Student: The target is a peptidase inhibitor family I36 protein from Streptomyces, with this sequence: MRRAVHIKAAATALAGAAAFCLLKPAPAVASTAYGCDWPKVCFYLTGDDWSRRAPTAGYEDITRHFQELGPRSKGADWVFNSRNDDRALIRYTFGGRTGEVCLGPNKSLSLGAHTTVTHIKIEDSRAC

The starting binder is a nanobody: QVQLQESGGGLVQAGGSLRLSCAASGSTSNINIMGWYRQAPGKLRELVAAINFLGLTDYADSVKGRFTISRDNAKNTVYLQMNSLKAEDTAVYYCNAIVPVGGKFVDYWGQGTQVTVSS

The two are predicted to dock like this:
Amino acid sequence: MRRAVHIKAAATALAGAAAFCLLKPAPAVASTAYGCDWPKVCFYLTGDDWSRRAPTAGYEDITRHFQELGPRSKGADWVFNSRNDDRALIRYTFGGRTGEVCLGPNKSLSLGAHTTVTHIKIEDSRAC
Amino acid sequence: QVQLQESGGGLVQAGGSLRLSCAASGSTSNINIMGWYRQAPGKLRELVAAINFLGLTDYADSVKGRFTISRDNAKNTVYLQMNSLKAEDTAVYYCNAIVPVGGKFVDYWGQGTQVTVSS
């Protein structure tokens, strides 16, 4: 299962039976994913994009090799992995050096202003 | 919400060594980058060394091979080991921390510590 949908059970009851409060069904919890629809790993170019829960790019394919990030994801300040069972490896540069970080399921990451994310590889493994 | 306390500055002869320390306190769990900058009189503040939360480091070309930044995560402290000091290393050295706060990166600065290298 790639991501669990959180369903809050609620019942709407308009019965002539006394004593029951009317409960409306709760919607599935979509907004807790920072605007990132499962099963994407979402990128946010700026802190404003992150704060508005407005990802600028998303990736969802499991691949053998690192994918170079496009113009709406390269250099993003924030990354969120909405997947439940899959990790994302993120390649970045810091001061001209190349690093790699593992971003586990349902985790977010900010690498700072001096850091440029450059590549992603989503893997069918949850453990970092 | 991060306070930085620098120590270890002073007067040293050329060729000597100093170790600067910077202890962070307050809301330190989210510090993204820590680093050292320096400013000599009449010059712009320049990066000396930085270390990110994953341990990757960056150095100004002028200090590579002589200076080493390191981090003690248990103490929330970064160090700058300065070897083979030269007169041109004379400056006020500032500790810096960069923290994500509400979706923005906020810089925190220490008070500065004077390093004077006599020739």
């Amino acid at each position: 299962m790639r991501r669990a949908v959180h369903i809050k059970a609620a019942a709407t009851a308009l019965a002539g039976a006394a004593a029951f409060c009317l409960l409306k069904p709760a919607p599935a919890v979509a907004s807790t994913a920072y605007g990132c629809d499962w099963p994407k790993v979402c990128f946010y170019l700026t802190g404003d994009d992150w704060s508005r829960r407005a990802p600028t790019a998303g990736y969802e394919d499991i691949t053998r090799h690192f994918q170079e990030l496009g113009p709406r994801s390269k250099g993003a300040d924030w990354v969120f992995n909405s997947r439940n069972d899959d990790r994302a490896l993120i390649r970045y540069t810091f001061g001209g050096r190349t690093g790699e970080v593992c971003l586990g399921p349902n985790k977010s990451l900010s690498l700072g202003a001096h850091t440029t994310v450059t590549h992603i590889k989503i893997e069918d493994s949850r453990a970092c | 919400q991060v306070q930085l306390q620098e120590s270890g500055g002073g007067l040293v002869q050329a060729g000597g060594s100093l170790r600067l320390s910077c202890a962070a306190s307050g809301s330190t769990s989210n510090i993204n980058i820590m680093g050292w900058y320096r400013q000599a009189p009449g010059k712009l503040r320049e990066l000396v060394a930085a270390i990110n939360f994953l341990g990757l480091t960056d150095y100004a070309d002028s200090v590579k091979g002589r200076f080493t930044i390191s981090r003690d995560n248990a103490k929330n402290t970064v160090y700058l080991q300065m070897n083979s000091l030269k007169a041109e290393d004379t400056a006020v050295y500032y500790c810096n921390a960069i923290v994500p706060v509400g979706g923005k990166f906020v810089d925190y600065w220490g008070q500065g510590t004077q390093v004077t290298v006599s020739s």

How does it sit on the target?

Tutor: All structures and binding effects described here are computed, not measured. Numbering is sequential along each chain and follows no antibody scheme.

The binder's I33, N52, L56 and D58 gather around the target's F94, while binder L54 and L56 lie against target Y92. In CDR1, N32 hydrogen-bonds to the target backbone at S110 and G112. In CDR3, P100 rests on target W78, and F105 on target D77 and G112.

Student: What happens with N32Q, I33N and F53D together?

Tutor: Predicted binding is greatly reduced, so the starting design stays. The variant has no reliable placement on the target. It lengthens the hydrogen-bonding side chain at 32 and puts polar groups where I33 and F53 meet the target's hydrophobic F94 and L109. Any of these could be responsible.

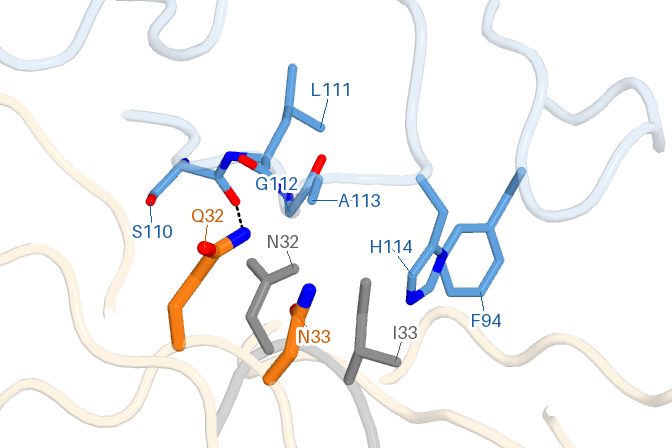
N32Q and I33N are shown near target F94, S110 and G112, with old side chains gray, new ones orange and target residues blue. The close-ups each come from a single predicted structure, whose polar contacts are dashed; the discussion ignores those that don't recur across predictions.

Student: And N32D with D58E?

Tutor: That pair is expected to hurt badly and is dropped. No dependable pose emerges. Aspartate lacks the amide with which N32 can donate hydrogen bonds to the target backbone, and glutamate extends a negative charge near target F94 and G95. Their effects cannot be separated.

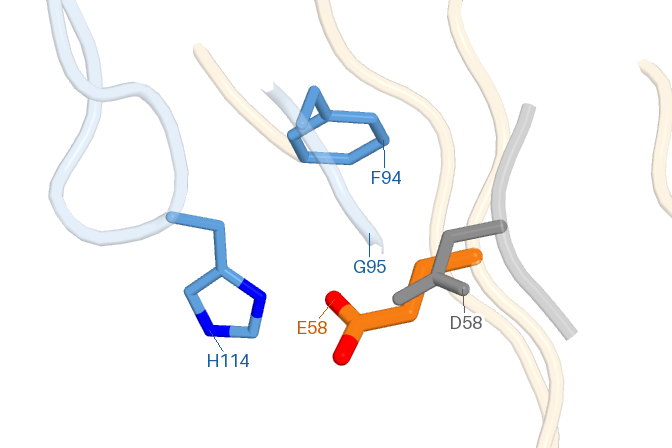
D58E is shown with target F94, G95 and H114.

Student: What about G103F in CDR3?

Tutor: It is predicted to be beneficial and gives the best design so far. Glycine only grazes the target, whereas phenylalanine lies against the target's helical W50 and S51, probably burying more surface. Binder F105 also gains contact with target W78.

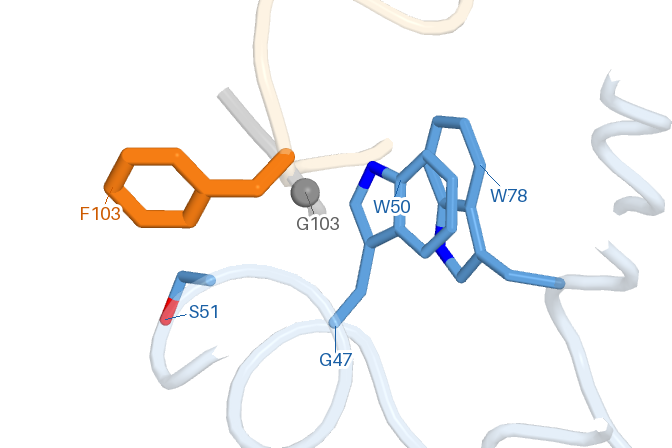
G103F is shown with target G47, W50, S51 and W78.

Student: Suppose N52Y and D58N are added in CDR2.

Tutor: Predicted binding falls sharply, and neither is kept. In the best design so far, N52 hydrogen-bonds to target Y92 and, like D58, touches target F94. Tyrosine may be too large for that spot, but with an uncertain pose and a second substitution, this is only an inference.

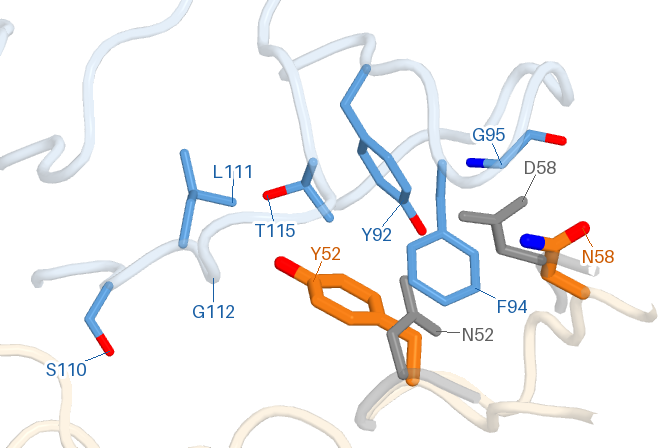
N52Y and D58N are shown with target residues including Y92, F94 and G95.

Student: How do T57N and D58L fare?

Tutor: They are expected to help, and both carry forward. T57 hardly reaches the target, but N57 hydrogen-bonds to target R97 through both backbone and side chain. L58 keeps the contacts with target F94 and G95 and adds H114. Leucine plausibly suits these rings better than a carboxylate does, though either substitution could supply the gain.

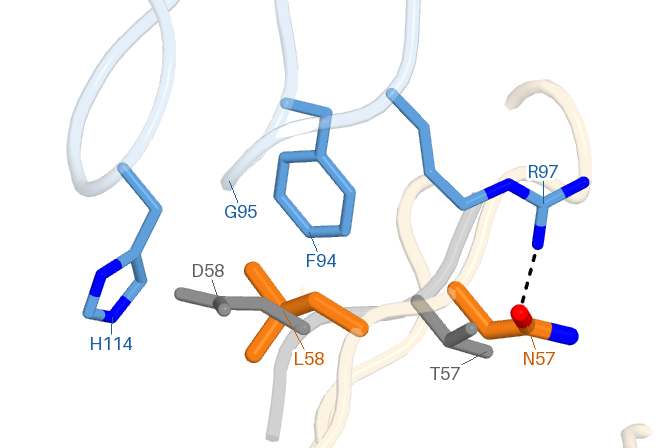
D58L and T57N are shown with target F94, G95, R97 and H114.

Student: What about L58E with F103M?

Tutor: This variant is predicted to be strongly deleterious and is set aside. Its placement is unresolved. Glutamate brings charge back beside target F94, while a flexible methionine replaces the ring against target G47 and S51. Both variants with E58 fare poorly, which casts suspicion on it, but neither isolates it.

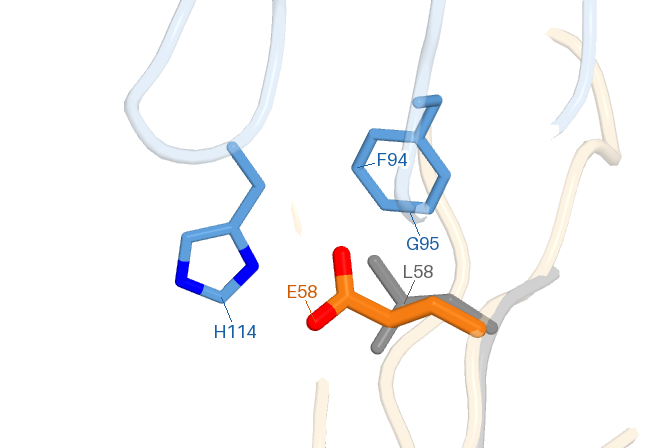
L58E is shown with target F94, G95 and H114.

Student: And L56N, N57M and F105R?

Tutor: Predicted binding is much reduced, with no trustworthy pose, so none is retained. The variant puts a polar group against target Y92 and F94, removes a side chain that hydrogen-bonds to target R97, and puts a charge where F105 spans target D77, W78 and S110 through G112. Several interactions are at risk together.

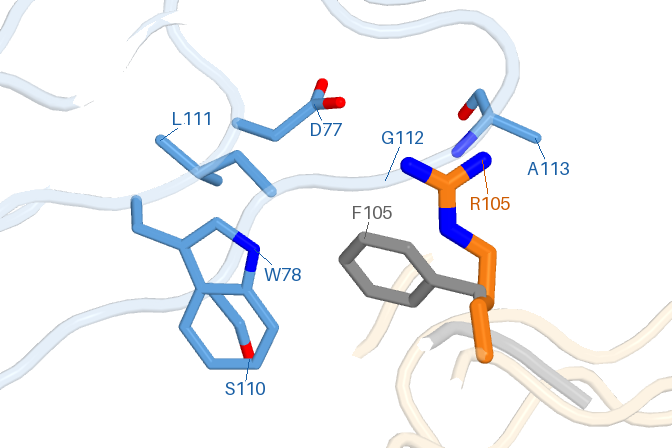
F105R is shown near target D77, W78 and G112, with the variant laid onto the earlier design's pose.

Student: What does F105P do alone?

Tutor: It is expected to hurt severely, and F105 stays. No convincing complex is predicted. Proline cannot cover the surface that the ring occupies between target W78 and G112, and it also restricts the backbone. Lost packing, a reshaped CDR3 or both could explain this.

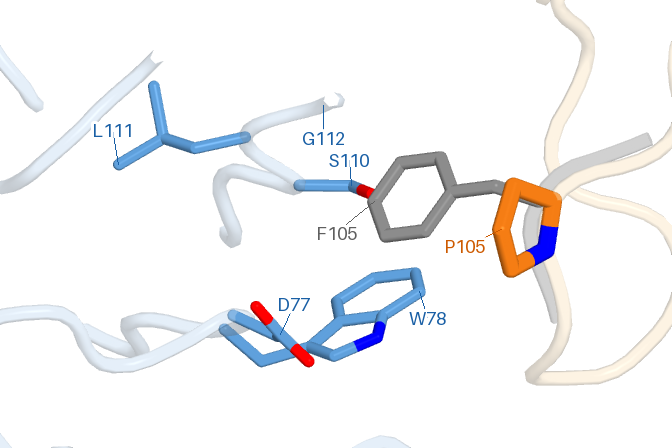
F105P is shown with target D77, W78, S110, L111 and G112.

Student: How about F53Y together with F103G, which restores the glycine?

Tutor: Predicted binding is improved, making this the best design so far. F53 only brushes target L109 at this stage, whereas Y53, with its added hydroxyl, hydrogen-bonds to the backbone of target S110. In CDR3, the ring's packing gives way to backbone hydrogen bonds from G103 to target W78 and from G102 to target S51. Some contacts go, including the bond between binder N52 and target Y92. Since G103F is favorable alone in the earlier setting, the reversal itself need not be a gain.

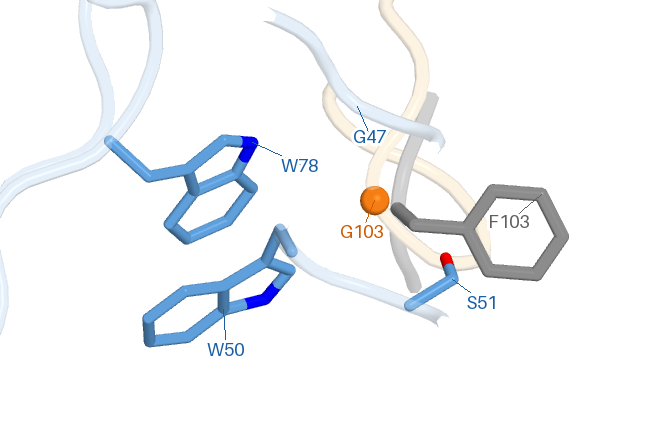
F103G is shown with target G47, W50, S51 and W78.

Student: What follows from N52Y, L54F and K104I?

Tutor: They are predicted to be highly deleterious and are discarded. The binder cannot be placed reliably. Larger rings may crowd the target where N52 meets its F94 and L54 meets its Y92 and V101. Isoleucine also cannot form the salt bridge that K104 makes with target D48.

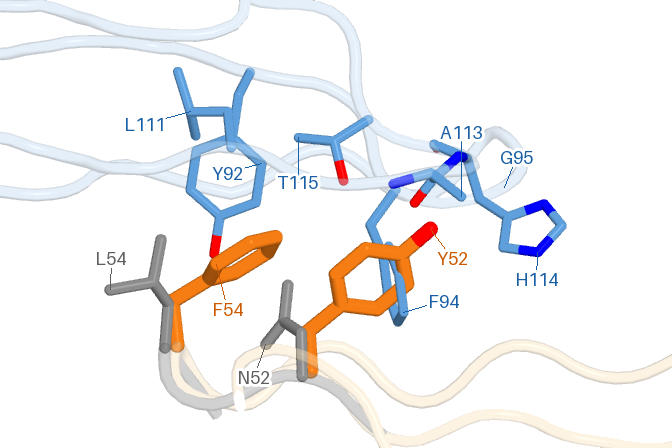
L54F and N52Y are shown near target Y92, F94 and T115, with the variant laid onto the earlier design's pose.

Student: And N52F by itself?

Tutor: Predicted binding drops steeply, again without a settled pose, and N52 is retained. Here the effect belongs to one position. The space beside target F94 may be too tight for a six-membered ring, or may need a polar partner. Crowding would also fit both N52Y variants.

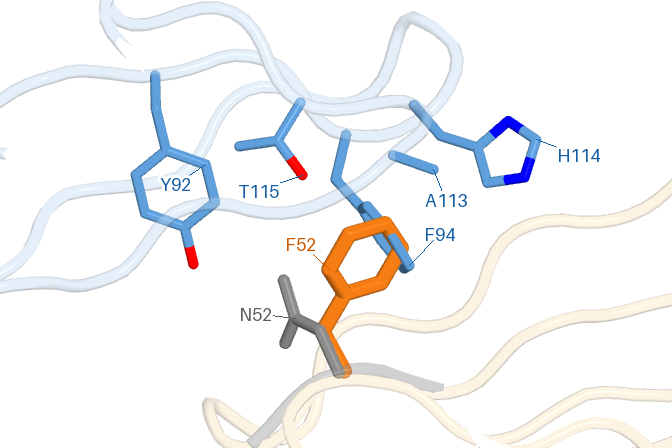
N52F is shown near target Y92, F94 and T115, with the variant laid onto the earlier design's pose.

Student: What about Y53N?

Tutor: It is expected to hurt, so tyrosine stays. Asparagine makes no lasting contact with the target, and the hydrogen bond to the backbone of target S110 disappears, as does the one from binder G103 to target W78. Although polar, asparagine is probably too short to reach.

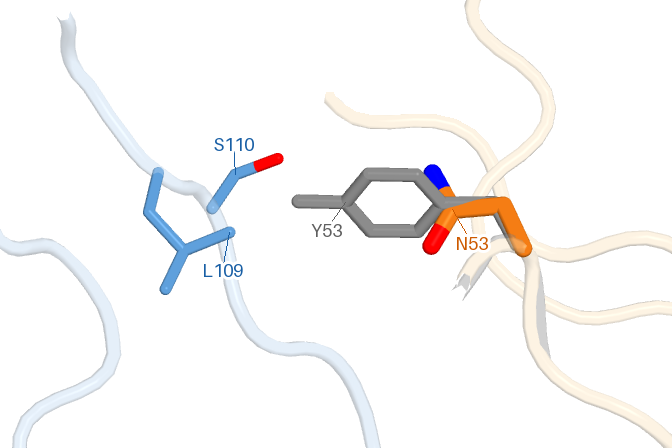
Y53N is shown with target L109 and S110.

Student: What does I98L do in CDR3?

Tutor: It is predicted to be beneficial and joins the best design so far. Isoleucine just skims target A113, while leucine settles against both G112 and A113. The side chains are the same size, so branching farther from the backbone seems to fit this target loop better.

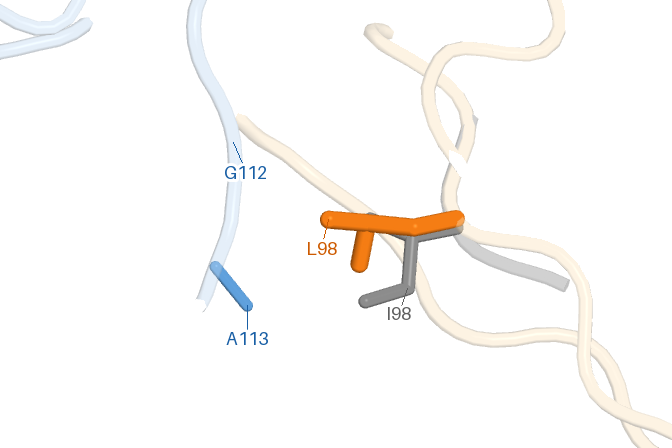
I98L is shown with target G112 and A113.

Student: How do N32T, I51S and N52H fare?

Tutor: Predicted binding is improved, and all three carry forward. T32 gives up asparagine's bonds to the target backbone, but keeps a hydrogen bond to target S110 and nestles against S110 and L111. H52 still touches target F94, adds T115 and hydrogen-bonds to the backbone of L111. Its smaller, polar ring may fit where phenylalanine and tyrosine seem not to.

Position 51 has little contact before or after. Elsewhere, binder L56 gains contact with target T98, while binder N57 loses its backbone bond to target R97. No single substitution can take the credit.

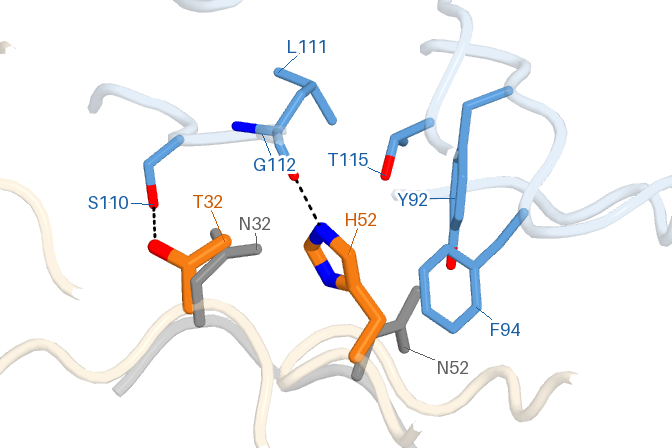
N32T and N52H are shown with target residues including F94, S110, L111 and T115.

Student: And T32R with Y53I?

Tutor: The pair is expected to hurt greatly and is not kept. R32 hydrogen-bonds to the backbone of target S110 but loses threonine's packing, and I53 has no stable contact. Binder H52 also loses touch with target T115, and binder P100 with target W78. As with Y53N, losing tyrosine's hydrogen bond probably contributes.

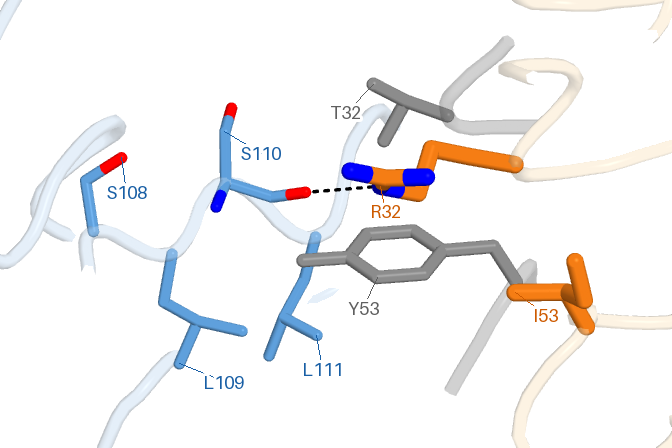
T32R and Y53I are shown with target S108, L109, S110 and L111.

Student: Which design is best overall?

Tutor: It carries N32T, I51S, N52H, F53Y, T57N, D58L and I98L. Its predicted binding is far better than the starting design's, and its interface is modelled with confidence.

Its sequence is: QVQLQESGGGLVQAGGSLRLSCAASGSTSNITIMGWYRQAPGKLRELVAASHYLGLNLYADSVKGRFTISRDNAKNTVYLQMNSLKAEDTAVYYCNALVPVGGKFVDYWGQGTQVTVSS

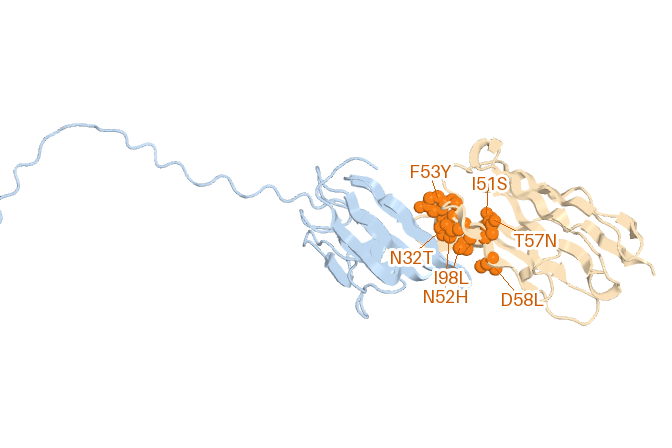
The final complex is shown with the target pale blue, the binder pale orange and side chains that differ from the start as orange spheres.

Student: So what does this target want from a binder?

Tutor: The predictions favor nonpolar side chains around target Y92 and F94, supplied by binder I33, L54, L56 and L58. Along target S110 through A113, they favor hydrogen-bonding groups of suitable reach, namely binder T32, H52 and Y53, with L98 packing alongside. In CDR3, they favor P100 and an aromatic F105 against target W78, backbone hydrogen bonds from G102 and G103, and a positive K104 facing target D48.

Single substitutions argue against phenylalanine at binder position 52, asparagine at 53 and proline at 105. Less directly, combined substitutions suggest avoiding tyrosine at 52, glutamate at 58, charge at 32 or 105, and polar replacements for I33 or L56.